Client: The target is a DUF4367 domain-containing protein from Clostridiaceae, possibly just one domain of it: MKKNASILLLIALAFTLLACKKDIPEAAYMDFITQLEEMNFSVNAEVTDKDILQGERRWLTVNETEHITVYLYDSGSSMEKDASNIDEGGTGYHNGNDSVEISWVSYPHFYKTDNIIILYVGEDETMIHALEDILGDQFAGYQG

The starting binder is a nanobody: EVQLVESGGGLVQAGGSLRLSCVASGIDVSTSSLAWYRQPPGNERDWVATINQLYMAYADSVKGRFTVSRDNAKNTLYLQMNSLEPEDTATYYCWDFANKIWGQGTLVTVSS

Folding the sequences together gives this model.
Amino acid sequence: MKKNASILLLIALAFTLLACKKDIPEAAYMDFITQLEEMNFSVNAEVTDKDILQGERRWLTVNETEHITVYLYDSGSSMEKDASNIDEGGTGYHNGNDSVEISWVSYPHFYKTDNIIILYVGEDETMIHALEDILGDQFAGYQG
Amino acid sequence: EVQLVESGGGLVQAGGSLRLSCVASGIDVSTSSLAWYRQPPGNERDWVATINQLYMAYADSVKGRFTVSRDNAKNTLYLQMNSLEPEDTATYYCWDFANKIWGQGTLVTVSS
């Protein structure tokens, strides 16, 4: 009786934990950081809360002055769905019937690869060129 | 301890302007993700505007009329409300996303 009750509780707890957890692949994110560091950028990364986009967010401080946000998704499919909610100029996010207008503090640059979206808000051409080398063309934002 | 204290609400005529303040303590407004919400009488809280290090974002119902901003030296978040309409009547709340903390609210009444 006691042993069976304890086993059932452990199975139920394990099942609940499995059902509530999401495994988010981090390989693309870690590769991105590694490539920045190979280009001699210093990177300090923090986990932070979600914002408008649905991905889990990382806040990167690069060379102590520039900031990059990375959004991590559980799949490339989830990433592509959320990326499609961003308008071409990067100033609107449209999810279902709701629309959000965004006024950026500088120029937004959106990139995507694998299961991540990378956002740089800024004007540093060295940073923009590095991101293009790693990630390819922007899919949204300022194209200037 | 994180605290958010709203003020600046009151009675204003339609077409008028009002500025709300949210004084923060226990967080640094300059690096925080903060928002204004409003709760019309008998209704649920609706998102109004967000500000963080990267952007300001606005609900469609207020874009072009409301501006969110901050004064980092005073650790204060603002909501400038212009061209007010009776439909803007609500209790306005400040929200901190990281700590999930609300302020006490400040009432705005817009008369015809």
């Amino acid at each position: 009786m006691k042993k069976n009750a304890s086993i059932l509780l452990l199975i139920a707890l394990a099942f609940t934990l499995l059902a509530c957890k999401k495994d988010i692949p981090e390989a693309a994110y870690m590769d991105f950081i590694t490539q920045l560091e190979e280009m001699n950028f210093s990177v300090n990364a923090e986990v932070t809360d979600k914002d408008i986009l649905q991905g889990e967010r990382r806040w990167l401080t690069v060379n102590e002055t520039e900031h990059i946000t990375v959004y991590l998704y559980d799949s490339g499919s989830s990433m592509e769905k959320d990326a499609s909610n961003i308008d071409e100029g990067g100033t609107g996010y449209h999810n279902g019937n709701d629309s959000v207008e965004i006024s950026w503090v500088s120029y937004p640059h959106f990139y995507k690869t694998d299961n991540i979206i990378i956002l740089y808000v800024g004007e540093d051409e060295t940073m923009i060129h590095a991101l293009e080398d790693i990630l390819g063309d922007q899919f949204a934002g300022y194209q200037g | 301890e994180v605290q958010l204290v709203e003020s600046g609400g009151g009675l204003v005529q339609a077409g008028g302007s009002l500025r709300l303040s949210c004084v923060a303590s226990g967080i640094d407004v300059s690096t925080s993700s903060l928002a204004w919400y409003r709760q019309p009488p008998g209704n649920e809280r609706d998102w109004v505007a967000t500000i963080n290090q990267l952007y300001m974002a606005y609900a469609d119902s207020v874009k072009g009329r409301f501006t969110v901003s901050r004064d980092n030296a005073k650790n204060t978040l603002y909501l400038q409300m212009n061209s007010l309409e009776p439909e803007d009547t609500a209790t306005y709340y400040c929200w901190d996303f990281a700590n999930k903390i609300w302020g006490q609210g400040t009432l705005v009444t817009v008369s015809s």

What does the site look like?

Consultant: Numbering runs sequentially along each chain, with no antibody scheme. The target offers strand residues, including R57, W59, H67, S99 to W104 and V121, beside loops carrying D49 to I52 and V105. The nanobody's L54, M56 and Y58 form backbone hydrogen bonds with target V105, S103 and E101, respectively. Its Q53, L54 and Y55 lie against largely hydrophobic target residues, while framework W47, D60 and K63 meet target V100, S99 and E101. All structures and outcomes here are a model's predictions rather than laboratory measurements.

Client: What does Q53→E/M56→K do to the binder, in CDR2?

Consultant: Predicted binding is reduced. Q53 rests against target W59, whereas glutamate only grazes W59 and V105. Lysine keeps the backbone bond to target S103 but loses methionine's packing there, and binder D60 gains a backbone bond to S99. Trading packing for charges may be costly, though this design cannot apportion the blame.

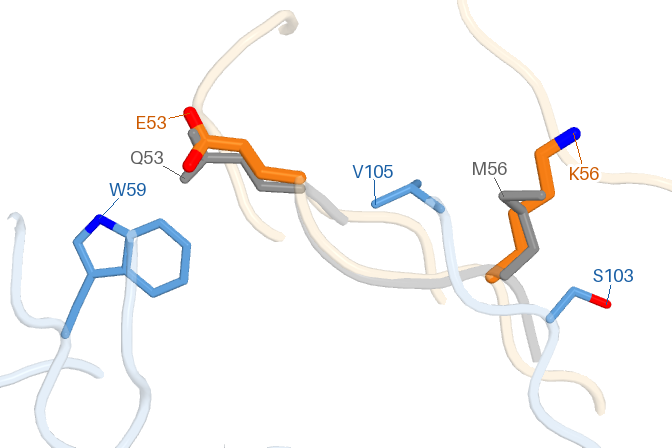
Q53→E/M56→K near target W59, S103 and V105, with old side chains gray, new ones orange and target residues blue. Dashes in these pictures mark polar contacts in a single prediction; a bond that most other predictions lack is treated as absent in the text.

Client: And M56→I?

Consultant: The modelled interface deteriorates relative to the starting design. The backbone bond to target S103 survives, but the side-chain contact goes, and binder A57's new contact with target I102 does not compensate. Isoleucine is hydrophobic too, so methionine's long, flexible shape probably matters.

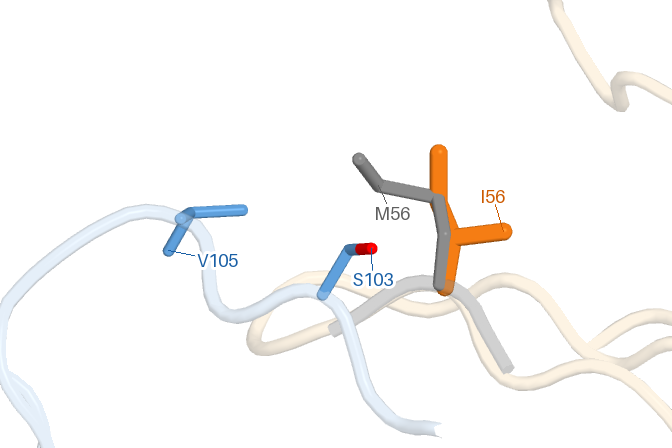
M56→I beside target S103 and V105.

Client: What about N52→D, also in CDR2?

Consultant: Predicted binding is essentially unchanged. Asparagine has no consistent partner, while aspartate forms a salt bridge with target R57. Nearby target aspartates may offset that attraction. The starting design remains the best design so far.

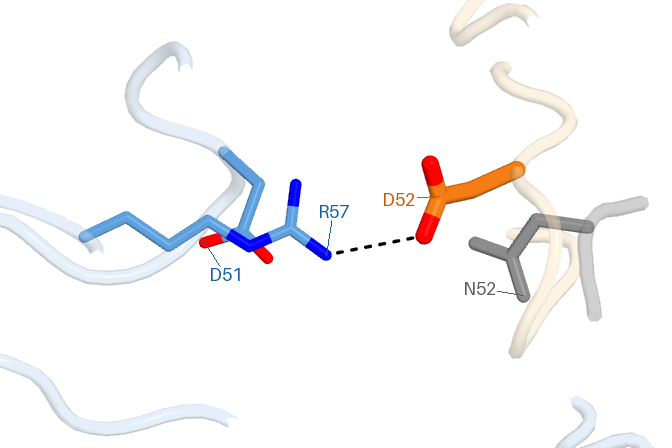
N52→D with target D51 and R57.

Client: How does Y58→S fare?

Consultant: Predicted affinity stays about level. Tyrosine and serine make the same backbone hydrogen bond to target E101. That bond needs no particular side chain, which would explain why the ring is dispensable.

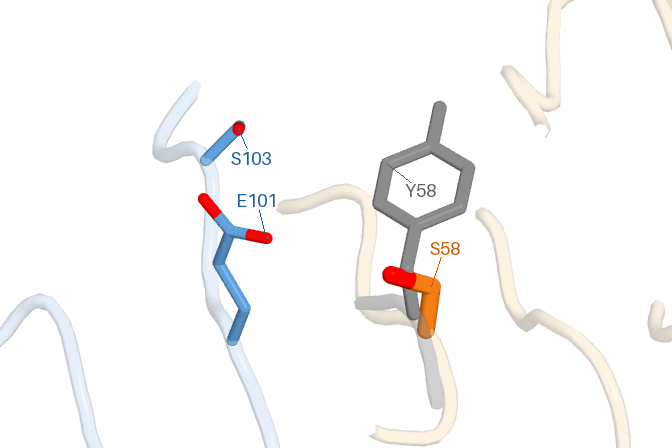
Y58→S near target E101 and S103.

Client: And a larger ring, Y58→W?

Consultant: By the model, it is about as likely to bind as the starting design. Tryptophan retains the backbone bond, adds another hydrogen bond to target E101 and lies against E101 and S103. Binder A57 also gains contact with target I102, and D60 a hydrogen bond to S99. These additions bring no evident benefit, and the replacement is not kept.

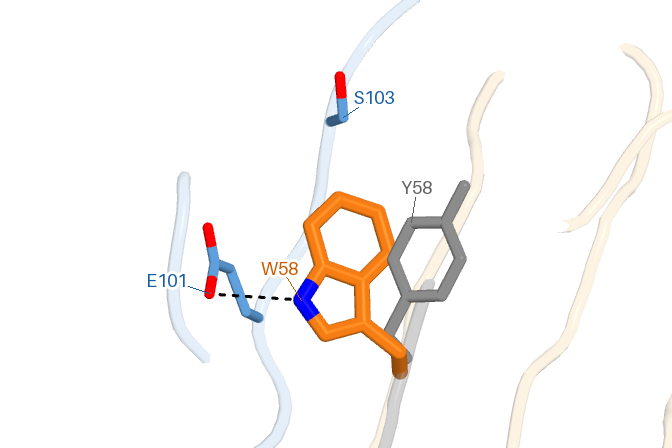
Y58→W alongside target E101 and S103.

Client: What happens with Y55→H/Y58→W?

Consultant: Predicted affinity falls sharply. The model cannot place this binder reliably, so there are no new contacts to read. The original Y55 sits against target I52, I102 and W104, a hydrophobic patch that may suit a smaller, more polar histidine poorly. Since Y58→W alone is neutral, suspicion falls on histidine or the combination.

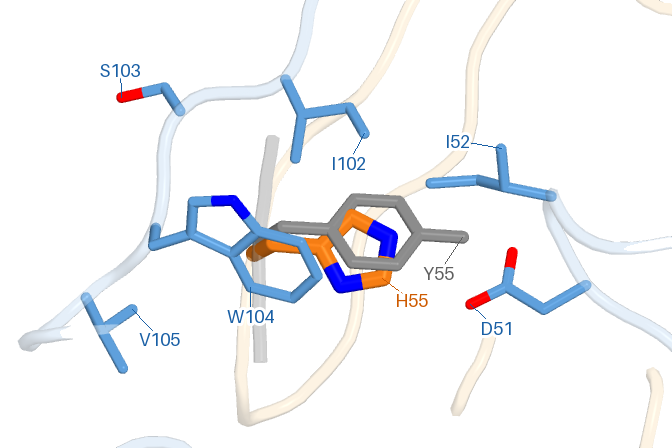
The Y55→H replacement among target I52, I102 and W104.

Client: What about Y55→W by itself?

Consultant: Predicted binding is greatly reduced, and no dependable binding arrangement emerges. Tryptophan is aromatic and largely hydrophobic, but its fused rings may be too bulky for the space tyrosine occupies against target I52, I102 and W104.

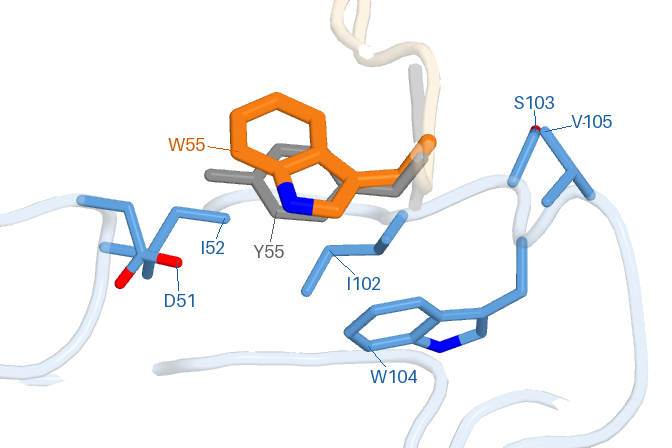
Y55→W with target I52, I102 and W104.

Client: In CDR3, what does F97→L do?

Consultant: The modelled interface is much the same. Phenylalanine and leucine both merely brush target D49, so this position appears peripheral. The starting design is still the best design so far.

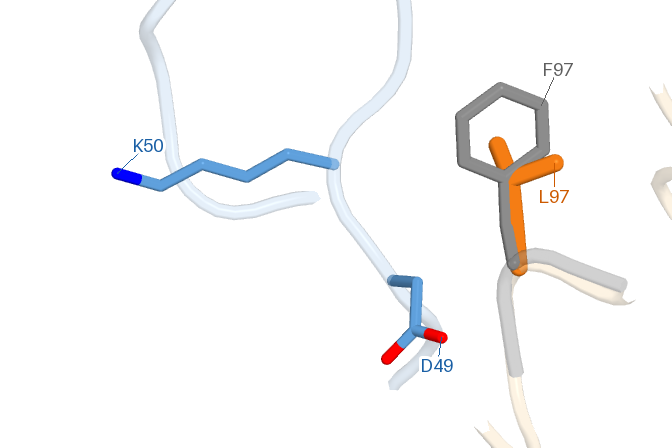
F97→L near target D49 and K50.

Client: And Y55→A/A57→S?

Consultant: That design is less likely to bind, by the model, and its placement is uncertain. Alanine removes the ring that covers the target's hydrophobic patch. Serine adds a hydroxyl where binder A57 lightly touches target I52, V100 and E101. Either replacement could contribute.

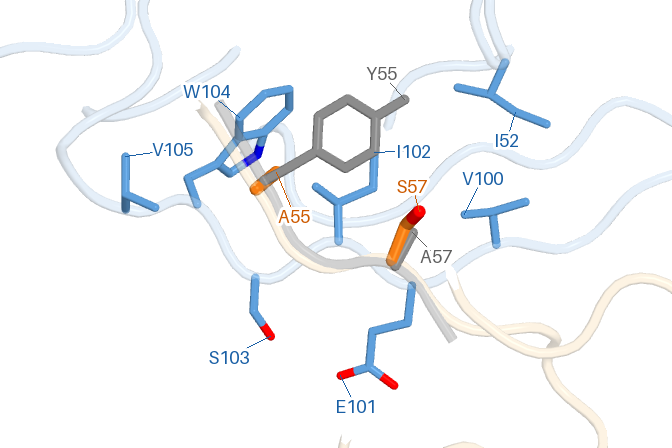
Y55→A/A57→S near target I52, V100, I102 and W104.

Client: How does M56→K behave alone?

Consultant: Predicted affinity falls, and the model finds no convincing way to seat the binder. So lysine is unfavorable even without Q53→E. Together with the isoleucine result, this suggests that the contact with target S103 suits a side chain that is both unbranched and uncharged.

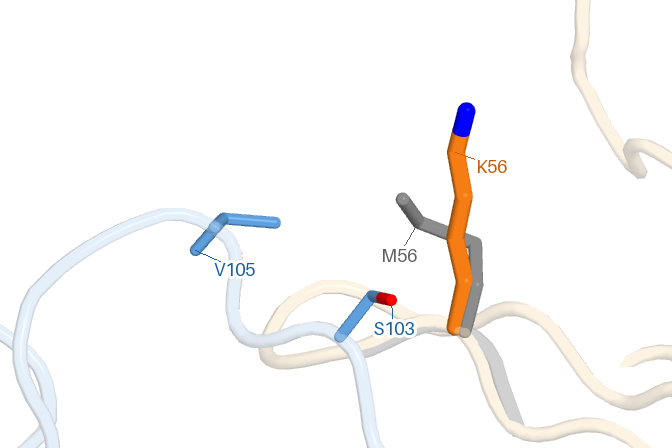
M56→K next to target S103 and V105.

Client: What comes of L54→P/F97→Y?

Consultant: The modelled interface deteriorates severely, leaving no trustworthy pose. L54 normally nestles against target W59, W104 and V121 and bonds to the backbone of V105. Proline lacks a backbone NH and restricts the chain's shape, making it a likelier cause than tyrosine at the peripheral position 97. Neither replacement is tried alone, however.

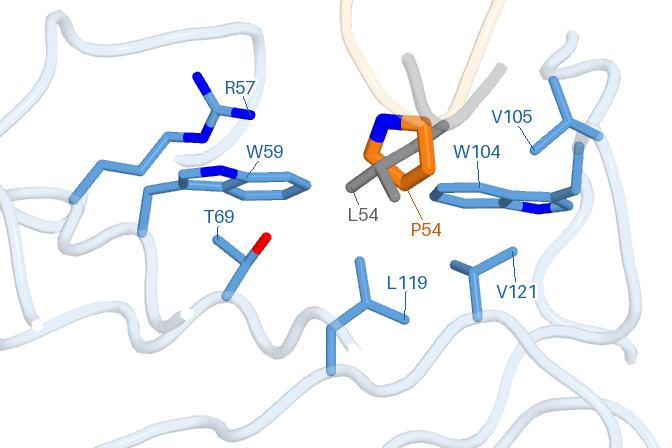
The L54→P replacement among target W59, W104, V105 and V121.

Client: And N52→R/Y55→F?

Consultant: Predicted binding is greatly improved, and this becomes the best design so far. Where asparagine has no steady partner, arginine forms a salt bridge with target D49 and lies along D51, despite the like charge of target R57 nearby. Phenylalanine preserves tyrosine's contacts with target I52, I102 and W104 and adds D51. Arginine plausibly complements the acidic loop, while losing the hydroxyl may ease burial of the ring. Their separate shares are unknown, and both are carried forward.

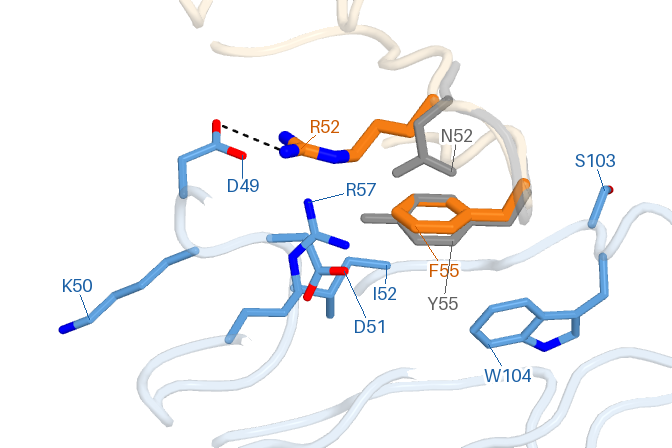
N52→R/Y55→F with target D49, D51, I52, R57 and W104.

Client: On that background, what does L54→H do?

Consultant: By the model, the binder is less likely to bind. Histidine keeps the backbone bond to target V105 and the contact with W59, and gains contact with W104 and a hydrogen bond to D51. It loses leucine's contact with V121, though. Nonpolar packing seems worth more here than an added polar bond, so leucine stays.

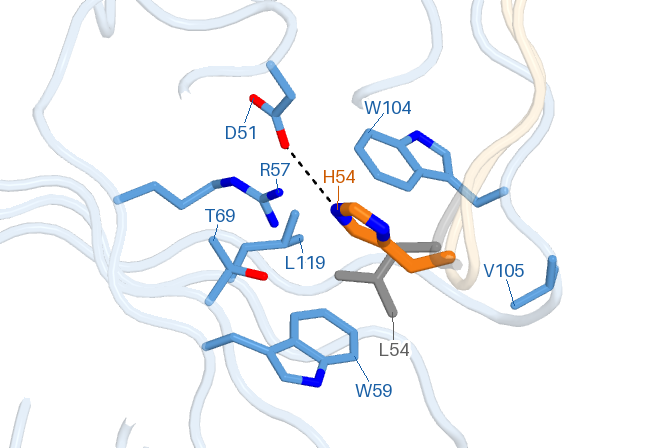
L54→H near target D51, W59, W104 and V105, with the old binder laid onto the new pose.

Client: What about Q53→W/Y58→T?

Consultant: Predicted affinity falls steeply against the best design so far. Tryptophan keeps glutamine's contact with target W59 and also reaches H67, while threonine retains the backbone bond to E101. Those contacts do not explain the drop. Position 58 tolerates serine and tryptophan in the starting design, which hints at excess bulk at 53, but threonine cannot be cleared.

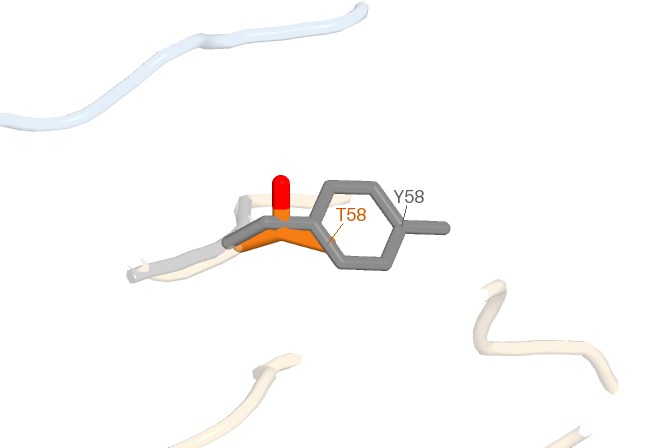
The Y58→T replacement, with the old binder laid onto the new pose and no target residue close enough to draw.

Client: And A57→S alone?

Consultant: Predicted binding is strongly reduced from the best design so far, and the model no longer settles on a placement. Binder A57 only skims target I52, V100, E101 and I102, yet those neighbors are mostly hydrophobic. A hydroxyl might be buried there without a partner. Light contact need not mean that a position is free to vary.

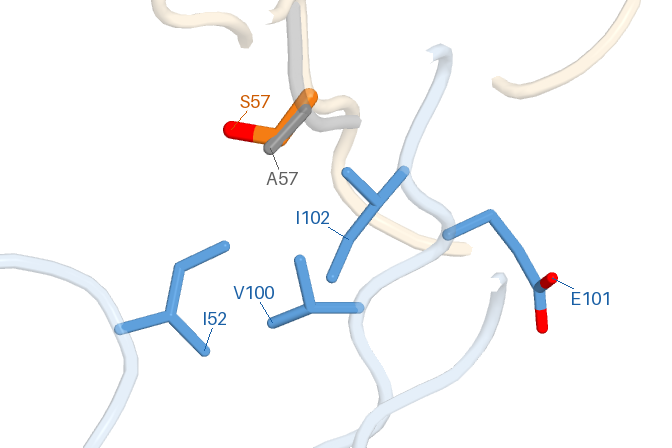
A57→S amid target I52, V100, E101 and I102.

Client: What does R52→Y do?

Consultant: The design is much less likely to bind, by the model, and has no reliable pose. Tyrosine cannot reproduce arginine's salt bridge to target D49, and its rigid ring may fit poorly beside D51. This supports a role for arginine, though it does not show how much of the earlier gain arginine supplies.

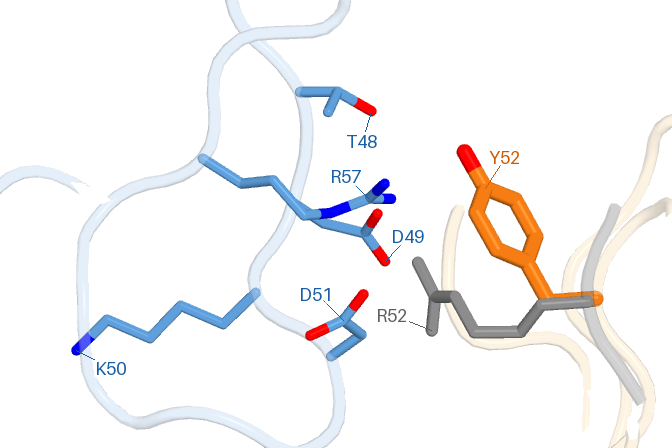
R52→Y near target D49, D51 and R57, with the variant laid onto the earlier design's pose.

Client: How about Q53→L?

Consultant: The modelled interface improves, making this the best design so far. Leucine rests against target W59, just as glutamine does, so the gain involves no new partner at this position. A moderately sized nonpolar side chain probably suits the tryptophan ring better than a polar amide. That reading also fits the losses in the designs carrying charged glutamate or bulky tryptophan here, although each has a second replacement.

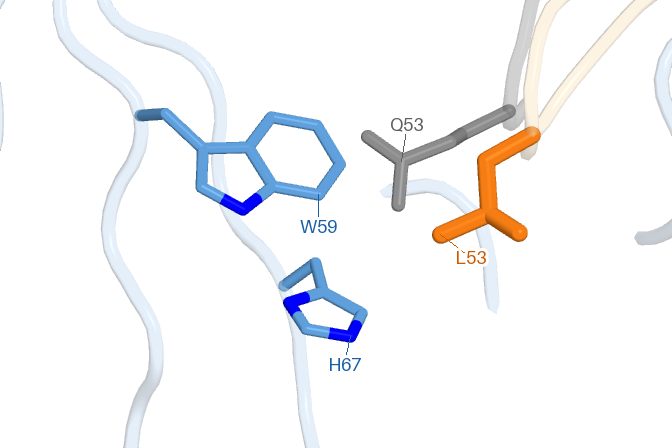
Q53→L beside target W59 and H67.

Client: Which design comes out best overall?

Consultant: The one carrying N52→R/Q53→L/Y55→F. Its predicted binding is greatly improved over the start, although the model is only moderately confident in the interface. In it, binder R52 also hydrogen-bonds to the backbone of target K50, and D60 to that of S99. Its sequence is: EVQLVESGGGLVQAGGSLRLSCVASGIDVSTSSLAWYRQPPGNERDWVATIRLLFMAYADSVKGRFTVSRDNAKNTLYLQMNSLEPEDTATYYCWDFANKIWGQGTLVTVSS

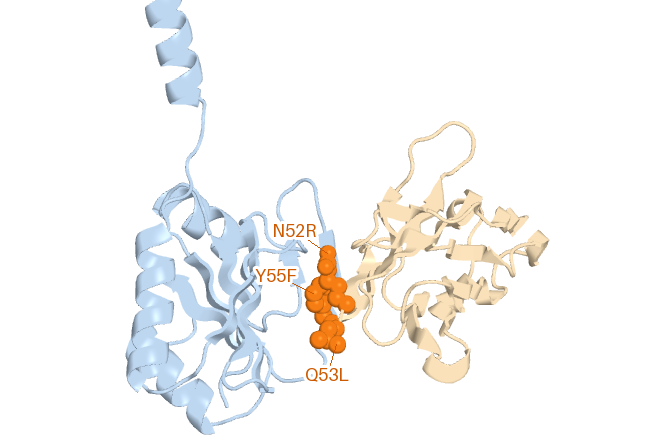
The whole final complex, with the target pale blue, the binder pale orange and side chains that differ from the start as orange spheres.

Client: So what does this target want from a binder?

Consultant: The predictions favor a CDR2 region that pairs its backbone with target E101, S103 and V105 through binder positions 58, 56 and 54, with closely fitted side chains around it. They favor arginine at 52, facing target D49 and D51, together with phenylalanine at 55 against target I52, I102 and W104. They also favor leucine at 53 against target W59, leucine at 54 reaching W59 and V121, methionine at 56 along S103, and a small, nonpolar alanine at 57. Framework W47, D60 and K63 contribute contacts, but their preferences are untested. Binder positions 58 and 97 look more tolerant, at least in the starting design.

The single replacements to avoid, by the model, are tyrosine at 52, histidine at 54, tryptophan at 55, isoleucine or lysine at 56, and serine at 57. Glutamate or tryptophan at 53, proline at 54, and histidine or alanine at 55 are suspect, though seen only in combinations. Extra hydrogen bonds or contacts alone do not reliably raise predicted affinity here, and the model appears to favor side chains whose size and polarity match their immediate surroundings.